# Reading nanobody mutations against a DUF192 protein

The target is a DUF192 domain-containing protein from Clostridia: MKVTNLANGKTVAEKVSVAKSFLKRAKGLLFSPPLKENRGLWIEPCNAVHTFFMSYDIDVIFLSENCEVLHIIESMKPWKISKIVPESKAVLELPAGTAKRIPINIGDRFRLLSEDEQTN

The starting nanobody, numbered sequentially along its chain: QVQLQESGGGLVQAGGSLRLSCAASGGISLFNIMAWFRQAPGKAREFAAGIVSIGGYTDYEDSVKGRFTISRDNAKNTMYLQMNSLKPEDTAVYYCAAVEAGDLREIRGARGYDYWGKGTQVTVSS

Predicted structure:
Amino acid sequence: MKVTNLANGKTVAEKVSVAKSFLKRAKGLLFSPPLKENRGLWIEPCNAVHTFFMSYDIDVIFLSENCEVLHIIESMKPWKISKIVPESKAVLELPAGTAKRIPINIGDRFRLLSEDEQTN
Amino acid sequence: QVQLQESGGGLVQAGGSLRLSCAASGGISLFNIMAWFRQAPGKAREFAAGIVSIGGYTDYEDSVKGRFTISRDNAKNTMYLQMNSLKPEDTAVYYCAAVEAGDLREIRGARGYDYWGKGTQVTVSS
């Protein structure tokens, strides 16, 4: 899955993995190598995150059902527990620094492209 | 303004049970981390039990493990502490504590919590 920021037309991530099952959502990035640039993890449903047992920082983007950015945690450290974001329906986890680099701002809307839609 | 209110304290004989309740004036759903602390006369406030909403994680001080159970019920906007097999050394004022976000390594520390109740007295007679 590819994610783009409609506010500026820039690619947020080229290859985003999706976690929808209970086990995949609970696992998250646990025991995974650090996310490479252009990669991410989409967790749905999700309105809060933790970085339990992680060894690297991530950026965390909280999104409404309409893919609007509700809240951003830049460089979330390991062993942290976020606040609950009540309207969040999904979370996008990205390499630390991505939200500043693109950039990503609260109120931005994301476009999600399946692999089939990316070739046109 | 969020306020926490404890209830359910009282006098009980050793071996008895009590259930403490903590209600929040905005509901408990905004707090990802909640806990019970207790303070015996002349002693420092100490961690008793904590609960993290995400993942359903719980933690207990060793002296209460197996006897106390922390839980939360978002539908009733209440966190509970079920205290079984009570001992005279459990006598203390019990405080509800909460924070929206935090560090899992600091869940046992009072400094990790921004919101506190006024406390409820638990007295266990021998």

All structures and binding effects here are predicted by computation, and none is measured.

## 1. N32I, G102L

The binder's Asn32, in CDR1, touches the target's Ile81 and Ile84 and hydrogen-bonds to its Ser82 backbone. Gly102, in CDR3, pairs backbones with the target's Ile81. What happens when both become hydrophobic?

Prediction: The mutant underperforms the start in silico, with no reliable pose. Isoleucine cannot make the side-chain hydrogen bond, and leucine may crowd the backbone pairing.

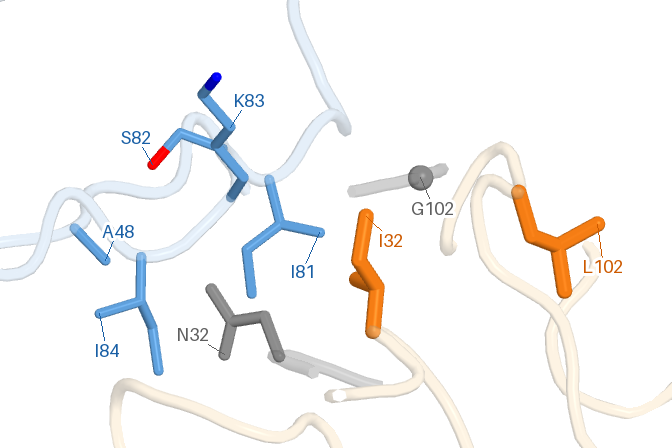
N32I and G102L near target Ile81, Ser82 and Ile84, with old side chains gray, new ones orange and target residues blue. Dashes in these pictures mark polar contacts in a single prediction; the discussion ignores those that don't recur across predictions.

## 2. S29Y, I54F, Y57S, G102Y

In CDR2, Ile54 contacts the target's Ala48, Val49 and His50, while Tyr57 grazes its Phe52. Ser29 has no steady partner, and Gly102 bonds to target Ile81. How does redistributing aromatic rings play out?

Prediction: Predicted affinity falls, and the placement is uncertain. Bulk at 102 is again a suspect, but four mutations obscure the cause.

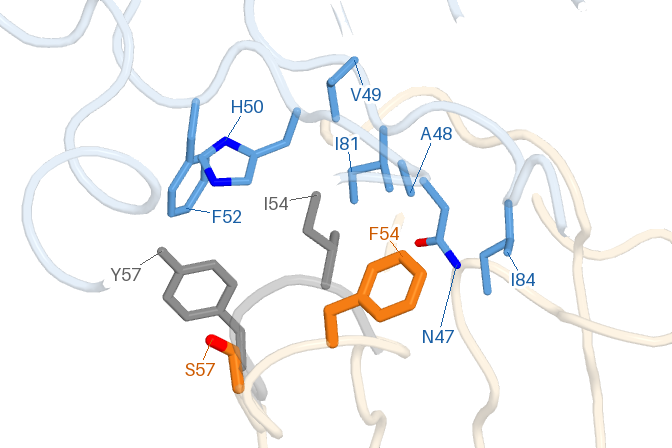
I54F and Y57S, overlaid on the earlier pose, near target Ala48, His50 and Phe52.

## 3. L104F

Leu104, in CDR3, rests against the target's Phe52 and Trp79 and pairs backbones with that tryptophan. What does a ring do here?

Prediction: Predicted affinity rises, making this the running best. Phe104 keeps those contacts and adds the target's His50 and Ile81. Its broad face probably covers this aromatic patch more fully.

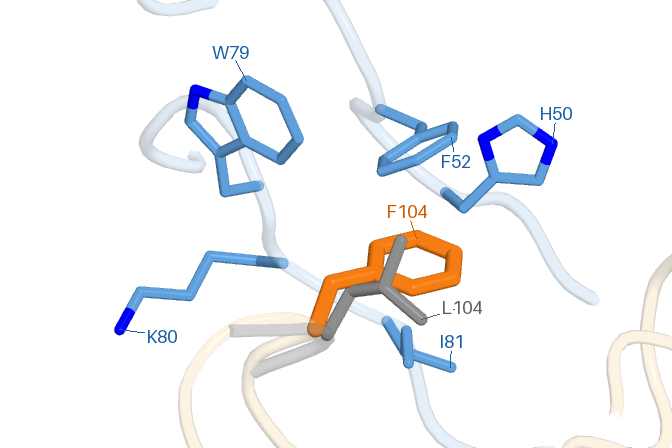
L104F among target His50, Phe52, Trp79 and Ile81.

## 4. S29W, N32Q, R105L, G109K

Ser29 now brushes the target's Ile84, and Asn32 holds its Ile81, Ile84 and Ser82 backbone. Arg105 lies against target Trp79, near the like-charged Lys80, while Gly109 has no steady partner. How does this combination compare?

Prediction: It outperforms the running best in silico, and all four mutations carry forward. Trp29 settles against Ile84, Gln32 keeps Ile81 and the hydrogen bond, and Leu105 keeps Trp79. Lys109 finds no partner, and the binder's Ile54 trades target Ala48 and Val49 for Ile81. Added burial and relieved repulsion are plausible explanations, though neither is isolated.

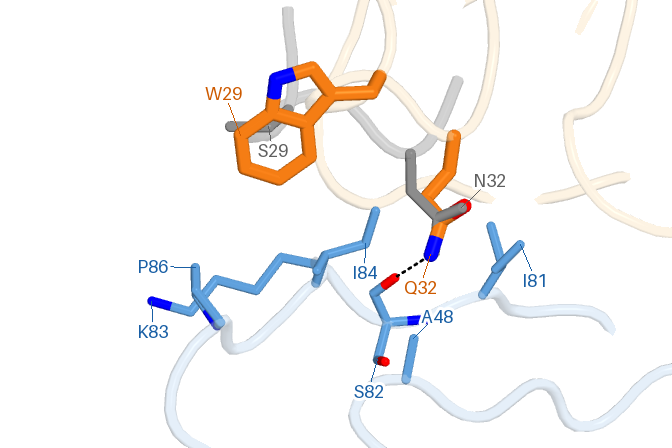
N32Q and S29W near target Ile81, Ser82, Ile84 and Pro86.

## 5. L105V

Leu105 leans on the target's Trp79. Does one carbon fewer matter?

Prediction: Predicted affinity falls sharply. Val105 only skims the ring, and the binder's Trp29 loses target Ile84, although other contacts appear. Valine, shorter and branched near the backbone, probably reaches Trp79 poorly.

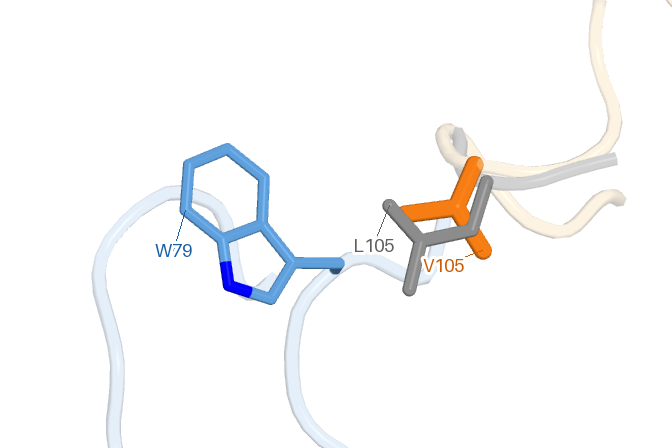
L105V beside target Trp79.

## 6. D103P

Asp103, in CDR3, forms a salt bridge with the target's Lys80. What follows from putting proline there?

Prediction: The mutant underperforms badly in silico and has no trustworthy pose. Proline removes the charge and may also distort the loop between the binder's backbone-bonded residues 102 and 104.

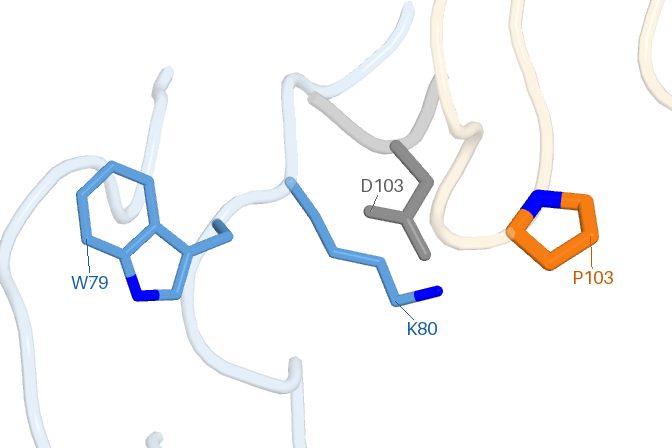
D103P, overlaid on the earlier pose, near target Trp79 and Lys80.

## 7. L30R, A101G

Leu30 has no steady partner, while Ala101 contacts the target's Ser82 and Lys83. What comes of adding a charge and removing a methyl group?

Prediction: Predicted affinity rises, and both mutations join the running best. Arg30 makes no steady contact, Gly101 lightly touches target residues 81 to 83, and the binder's Gln32 regains target Ile84. Glycine might let CDR3 settle more comfortably, but the contacts do not clearly explain the gain.

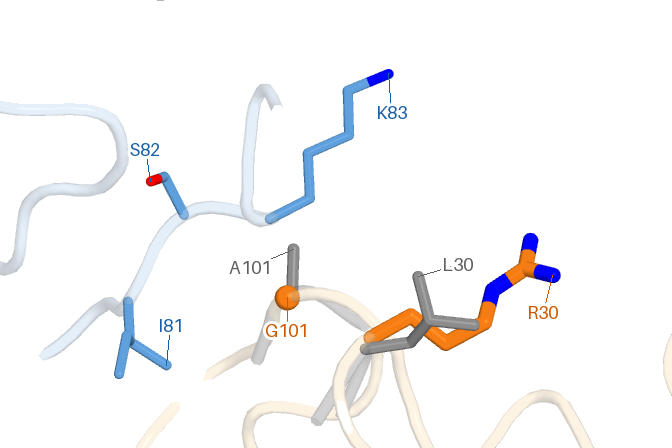
A101G and L30R, with target Ile81, Ser82 and Lys83.

## 8. V52R, I54F, E100I, L105P

The binder's Val52 grazes target Ile81, and Ile54 contacts both that residue and His50. Glu100 brushes target Ser82 and Lys83, and Leu105 meets target Trp79. Where does changing all four lead?

Prediction: Predicted affinity falls steeply, leaving no dependable pose. A charged arginine may suit the nonpolar Ile81 poorly, and proline could bend CDR3, but these effects cannot be separated.

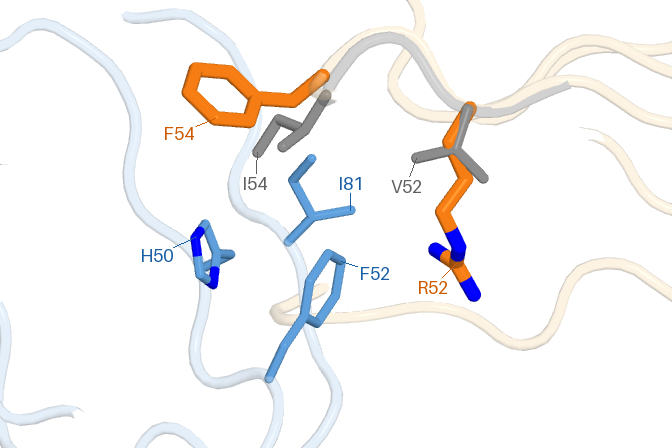
I54F and V52R, overlaid on the earlier pose, near target His50, Phe52 and Ile81.

## 9. V52I, G101T, G102L, L105M

Val52 and Gly101 touch the target lightly around Ile81, Gly102 bonds to that residue's backbone, and Leu105 contacts target Trp79. What is the effect of these four replacements?

Prediction: In silico, the mutant underperforms by a wide margin. Ile52 presses against Ile81 and Thr101 hydrogen-bonds to its backbone, but Leu102 loses its backbone pairing and Met105 leaves Trp79. The binder's Trp29, Ile33 and Ile54 also lose contacts. The new interactions apparently cannot repay the old ones.

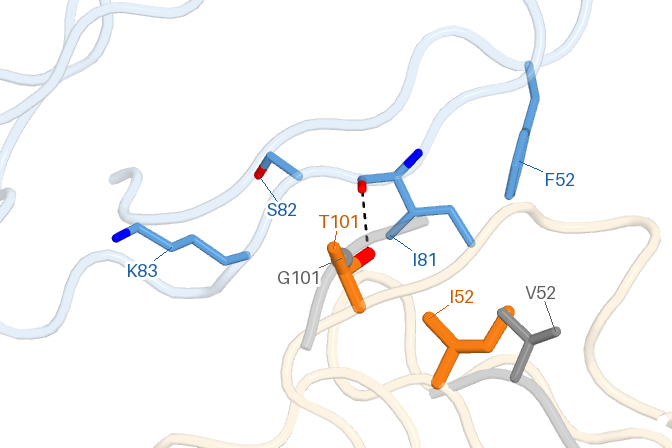
G101T and V52I near target Phe52, Ile81, Ser82 and Lys83.

## 10. Q32Y

Gln32 touches the target's Ile81 and Ile84 while hydrogen-bonding to its Ser82 backbone. How does tyrosine compare?

Prediction: Predicted affinity falls far below the running best, and the pose is unresolved. Tyrosine can hydrogen-bond, but its rigid ring probably cannot put the hydroxyl where the amide sat.

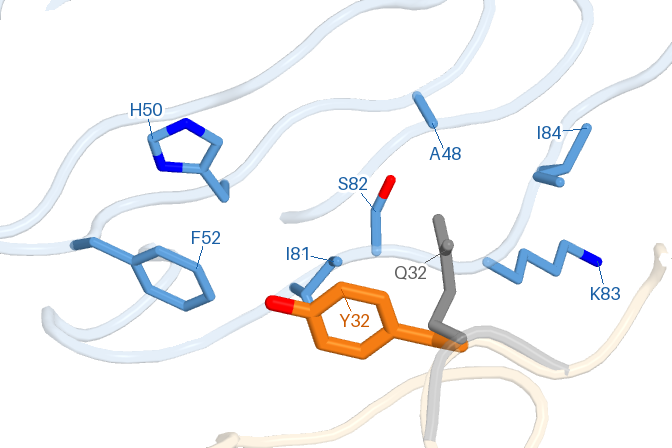
Q32Y, overlaid on the earlier pose, near target Ile81, Ser82 and Ile84.

## 11. I107R

Ile107, in CDR3, has no steady contact with the target. What does arginine change?

Prediction: The mutant outperforms the running best in silico and replaces it. Arg107 has no steady partner either, so contacts do not explain this. An exposed position may simply suit a charged residue better.

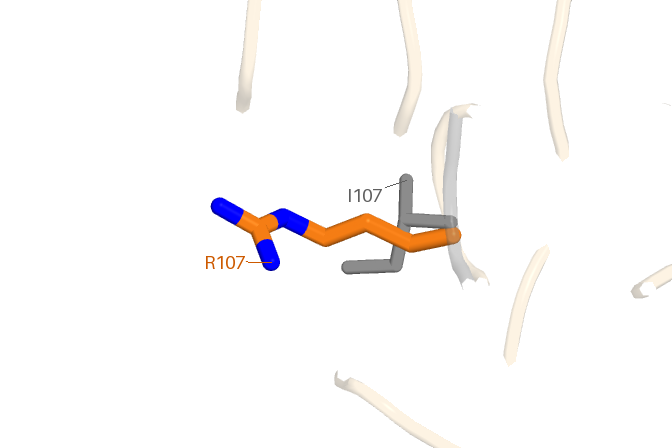
I107R, with no target residue close enough to be drawn.

## 12. D103E

Asp103 lies against the target's Lys80 and forms a salt bridge with it. What if the acid is one carbon longer?

Prediction: There is a large fall in predicted affinity, with no reliable placement. The charge is preserved, so aspartate's particular reach or its influence on loop shape probably matters.

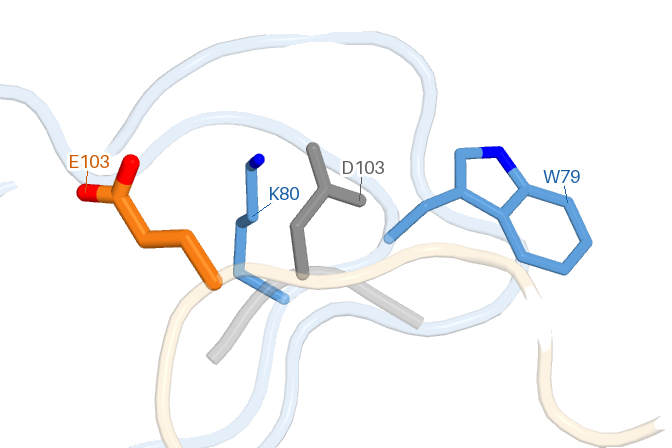
D103E near target Trp79 and Lys80.

## 13. R30I, F104L, L105R, A110E

Phe104 contacts the target's Phe52 and Trp79, and Leu105 shares that tryptophan. Arg30 and Ala110 lack steady partners. How does a mutant that restores the starting residues at 104 and 105 fare?

Prediction: It underperforms heavily in silico. Ile30 reaches target Ile84, while the binder's Trp29 loses both Ile84 and Pro86. Leu104 keeps phenylalanine's partners, Arg105 keeps Trp79 and bonds to the target's Pro78 backbone, and Glu110 stays unpaired. The smaller residue at 104 and the lost tryptophan contacts may both contribute.

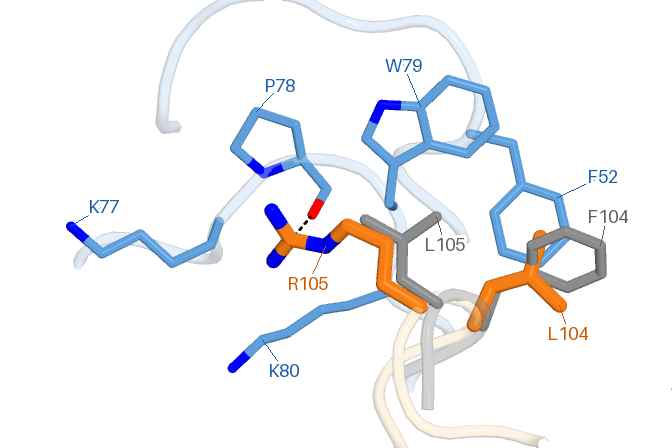
F104L and L105R near target Phe52, Pro78, Trp79 and Lys80.

## 14. Q32N, R107I

Gln32 spans the target's Ile81, Ser82 and Ile84, while Arg107 has no steady partner. What happens when both revert?

Prediction: Predicted affinity falls markedly, and the pose is uncertain. Losing Arg107 undoes an earlier gain, and the shorter amide may add to the cost, although Asn32 did reach Ser82 in the starting design.

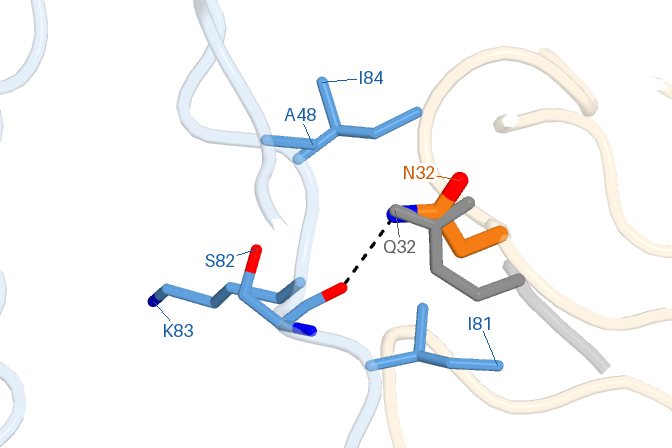
Q32N near target Ile81, Ser82 and Ile84.

## 15. D103Q

Asp103 pairs with the target's positively charged Lys80. How does a neutral amide compare?

Prediction: The mutant greatly underperforms in silico, without a dependable pose. Glutamine cannot form the salt bridge. Taken with proline and glutamate, this suggests that both charge and geometry count.

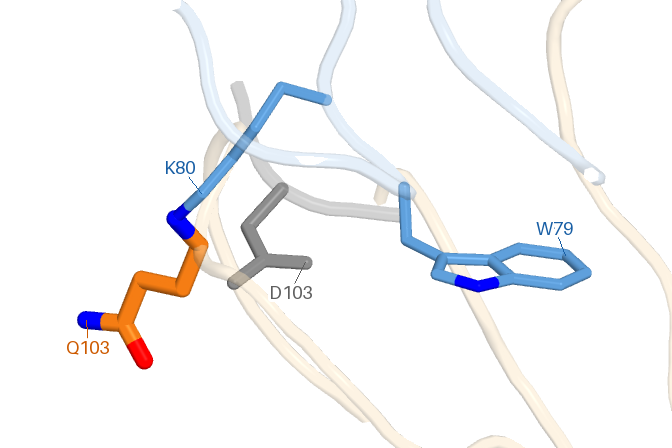
D103Q near target Trp79 and Lys80.

## 16. I54F

The binder's Ile54 now contacts the target's His50, Phe52 and Ile81. What does phenylalanine do on its own?

Prediction: Predicted affinity is essentially unchanged, and the running best keeps Ile54. Phe54 retains His50 and Phe52 but loses Ile81, perhaps an even trade for its larger surface. This points toward the other mutations in mutants 2 and 8, though their backgrounds differed.

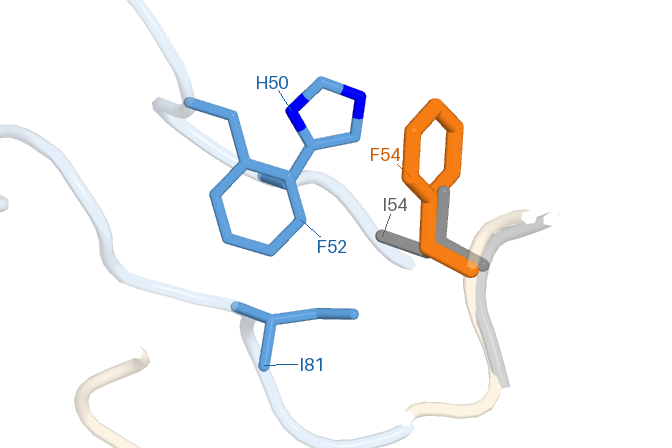
I54F beside target His50, Phe52 and Ile81.

## 17. Q32N, F104L

Gln32 bonds to the target's Ser82 backbone between Ile81 and Ile84, and Phe104 meets its Phe52 and Trp79. What results from shrinking both?

Prediction: Predicted affinity falls substantially, with no trustworthy pose. The drop fits the earlier preference for Phe104, but asparagine's share remains unknown.

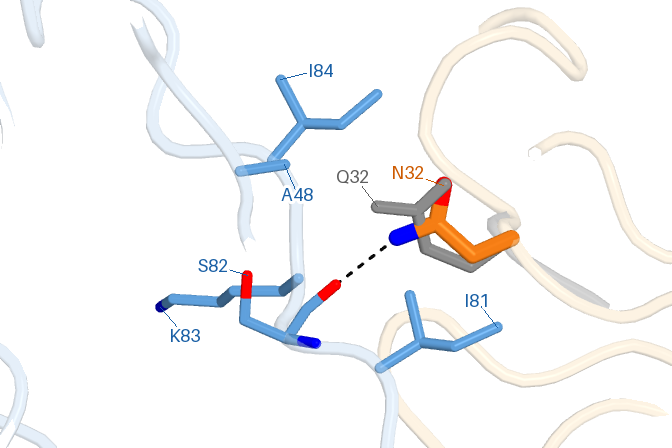
Q32N, with target Ile81, Ser82 and Ile84 drawn.

## The overall best design

Mutant 11 is the overall best, carrying S29W, L30R, N32Q, A101G, L104F, R105L, I107R and G109K. It far outperforms the start in silico, although its modelled interface is only moderately confident.

Its sequence: QVQLQESGGGLVQAGGSLRLSCAASGGIWRFQIMAWFRQAPGKAREFAAGIVSIGGYTDYEDSVKGRFTISRDNAKNTMYLQMNSLKPEDTAVYYCAAVEGGDFLERRKARGYDYWGKGTQVTVSS

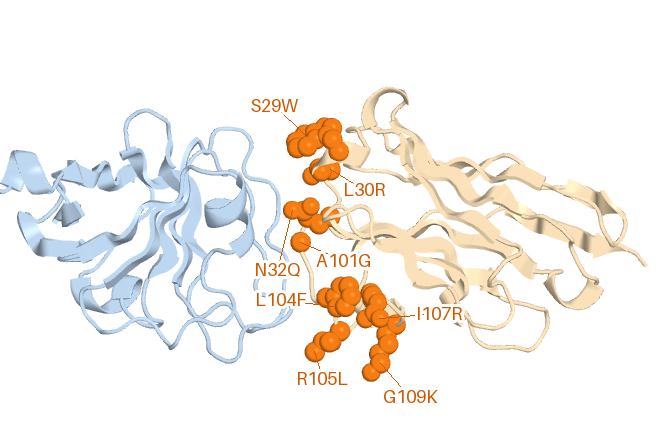
The final complex, with the target pale blue, the binder pale orange and side chains that differ from the start as orange spheres.

## What this target wants

The predictions favor a CDR3 that follows the target's Trp79 to Ile81 loop, bonding backbone to backbone through Gly102 and Phe104. They favor aspartate at 103 against target Lys80, an aromatic ring at 104 against Phe52 and Trp79, and leucine at 105 against Trp79.

In CDR1, the favored design uses Gln32's amide to reach the target's Ser82 backbone, Ile33 to meet its Ile81, and Trp29 to cover its Ile84 and Pro86, though Trp29 and Gln32 were only introduced together. Position 54 accepts isoleucine or phenylalanine beside target His50 and Phe52. Arginine is favored at 107 despite making no steady contact.

The predictions argue against replacing Asp103, even with glutamate, and against valine at 105 or tyrosine at 32. Bulky residues at 102 also look unfavorable, although they appear only alongside other mutations.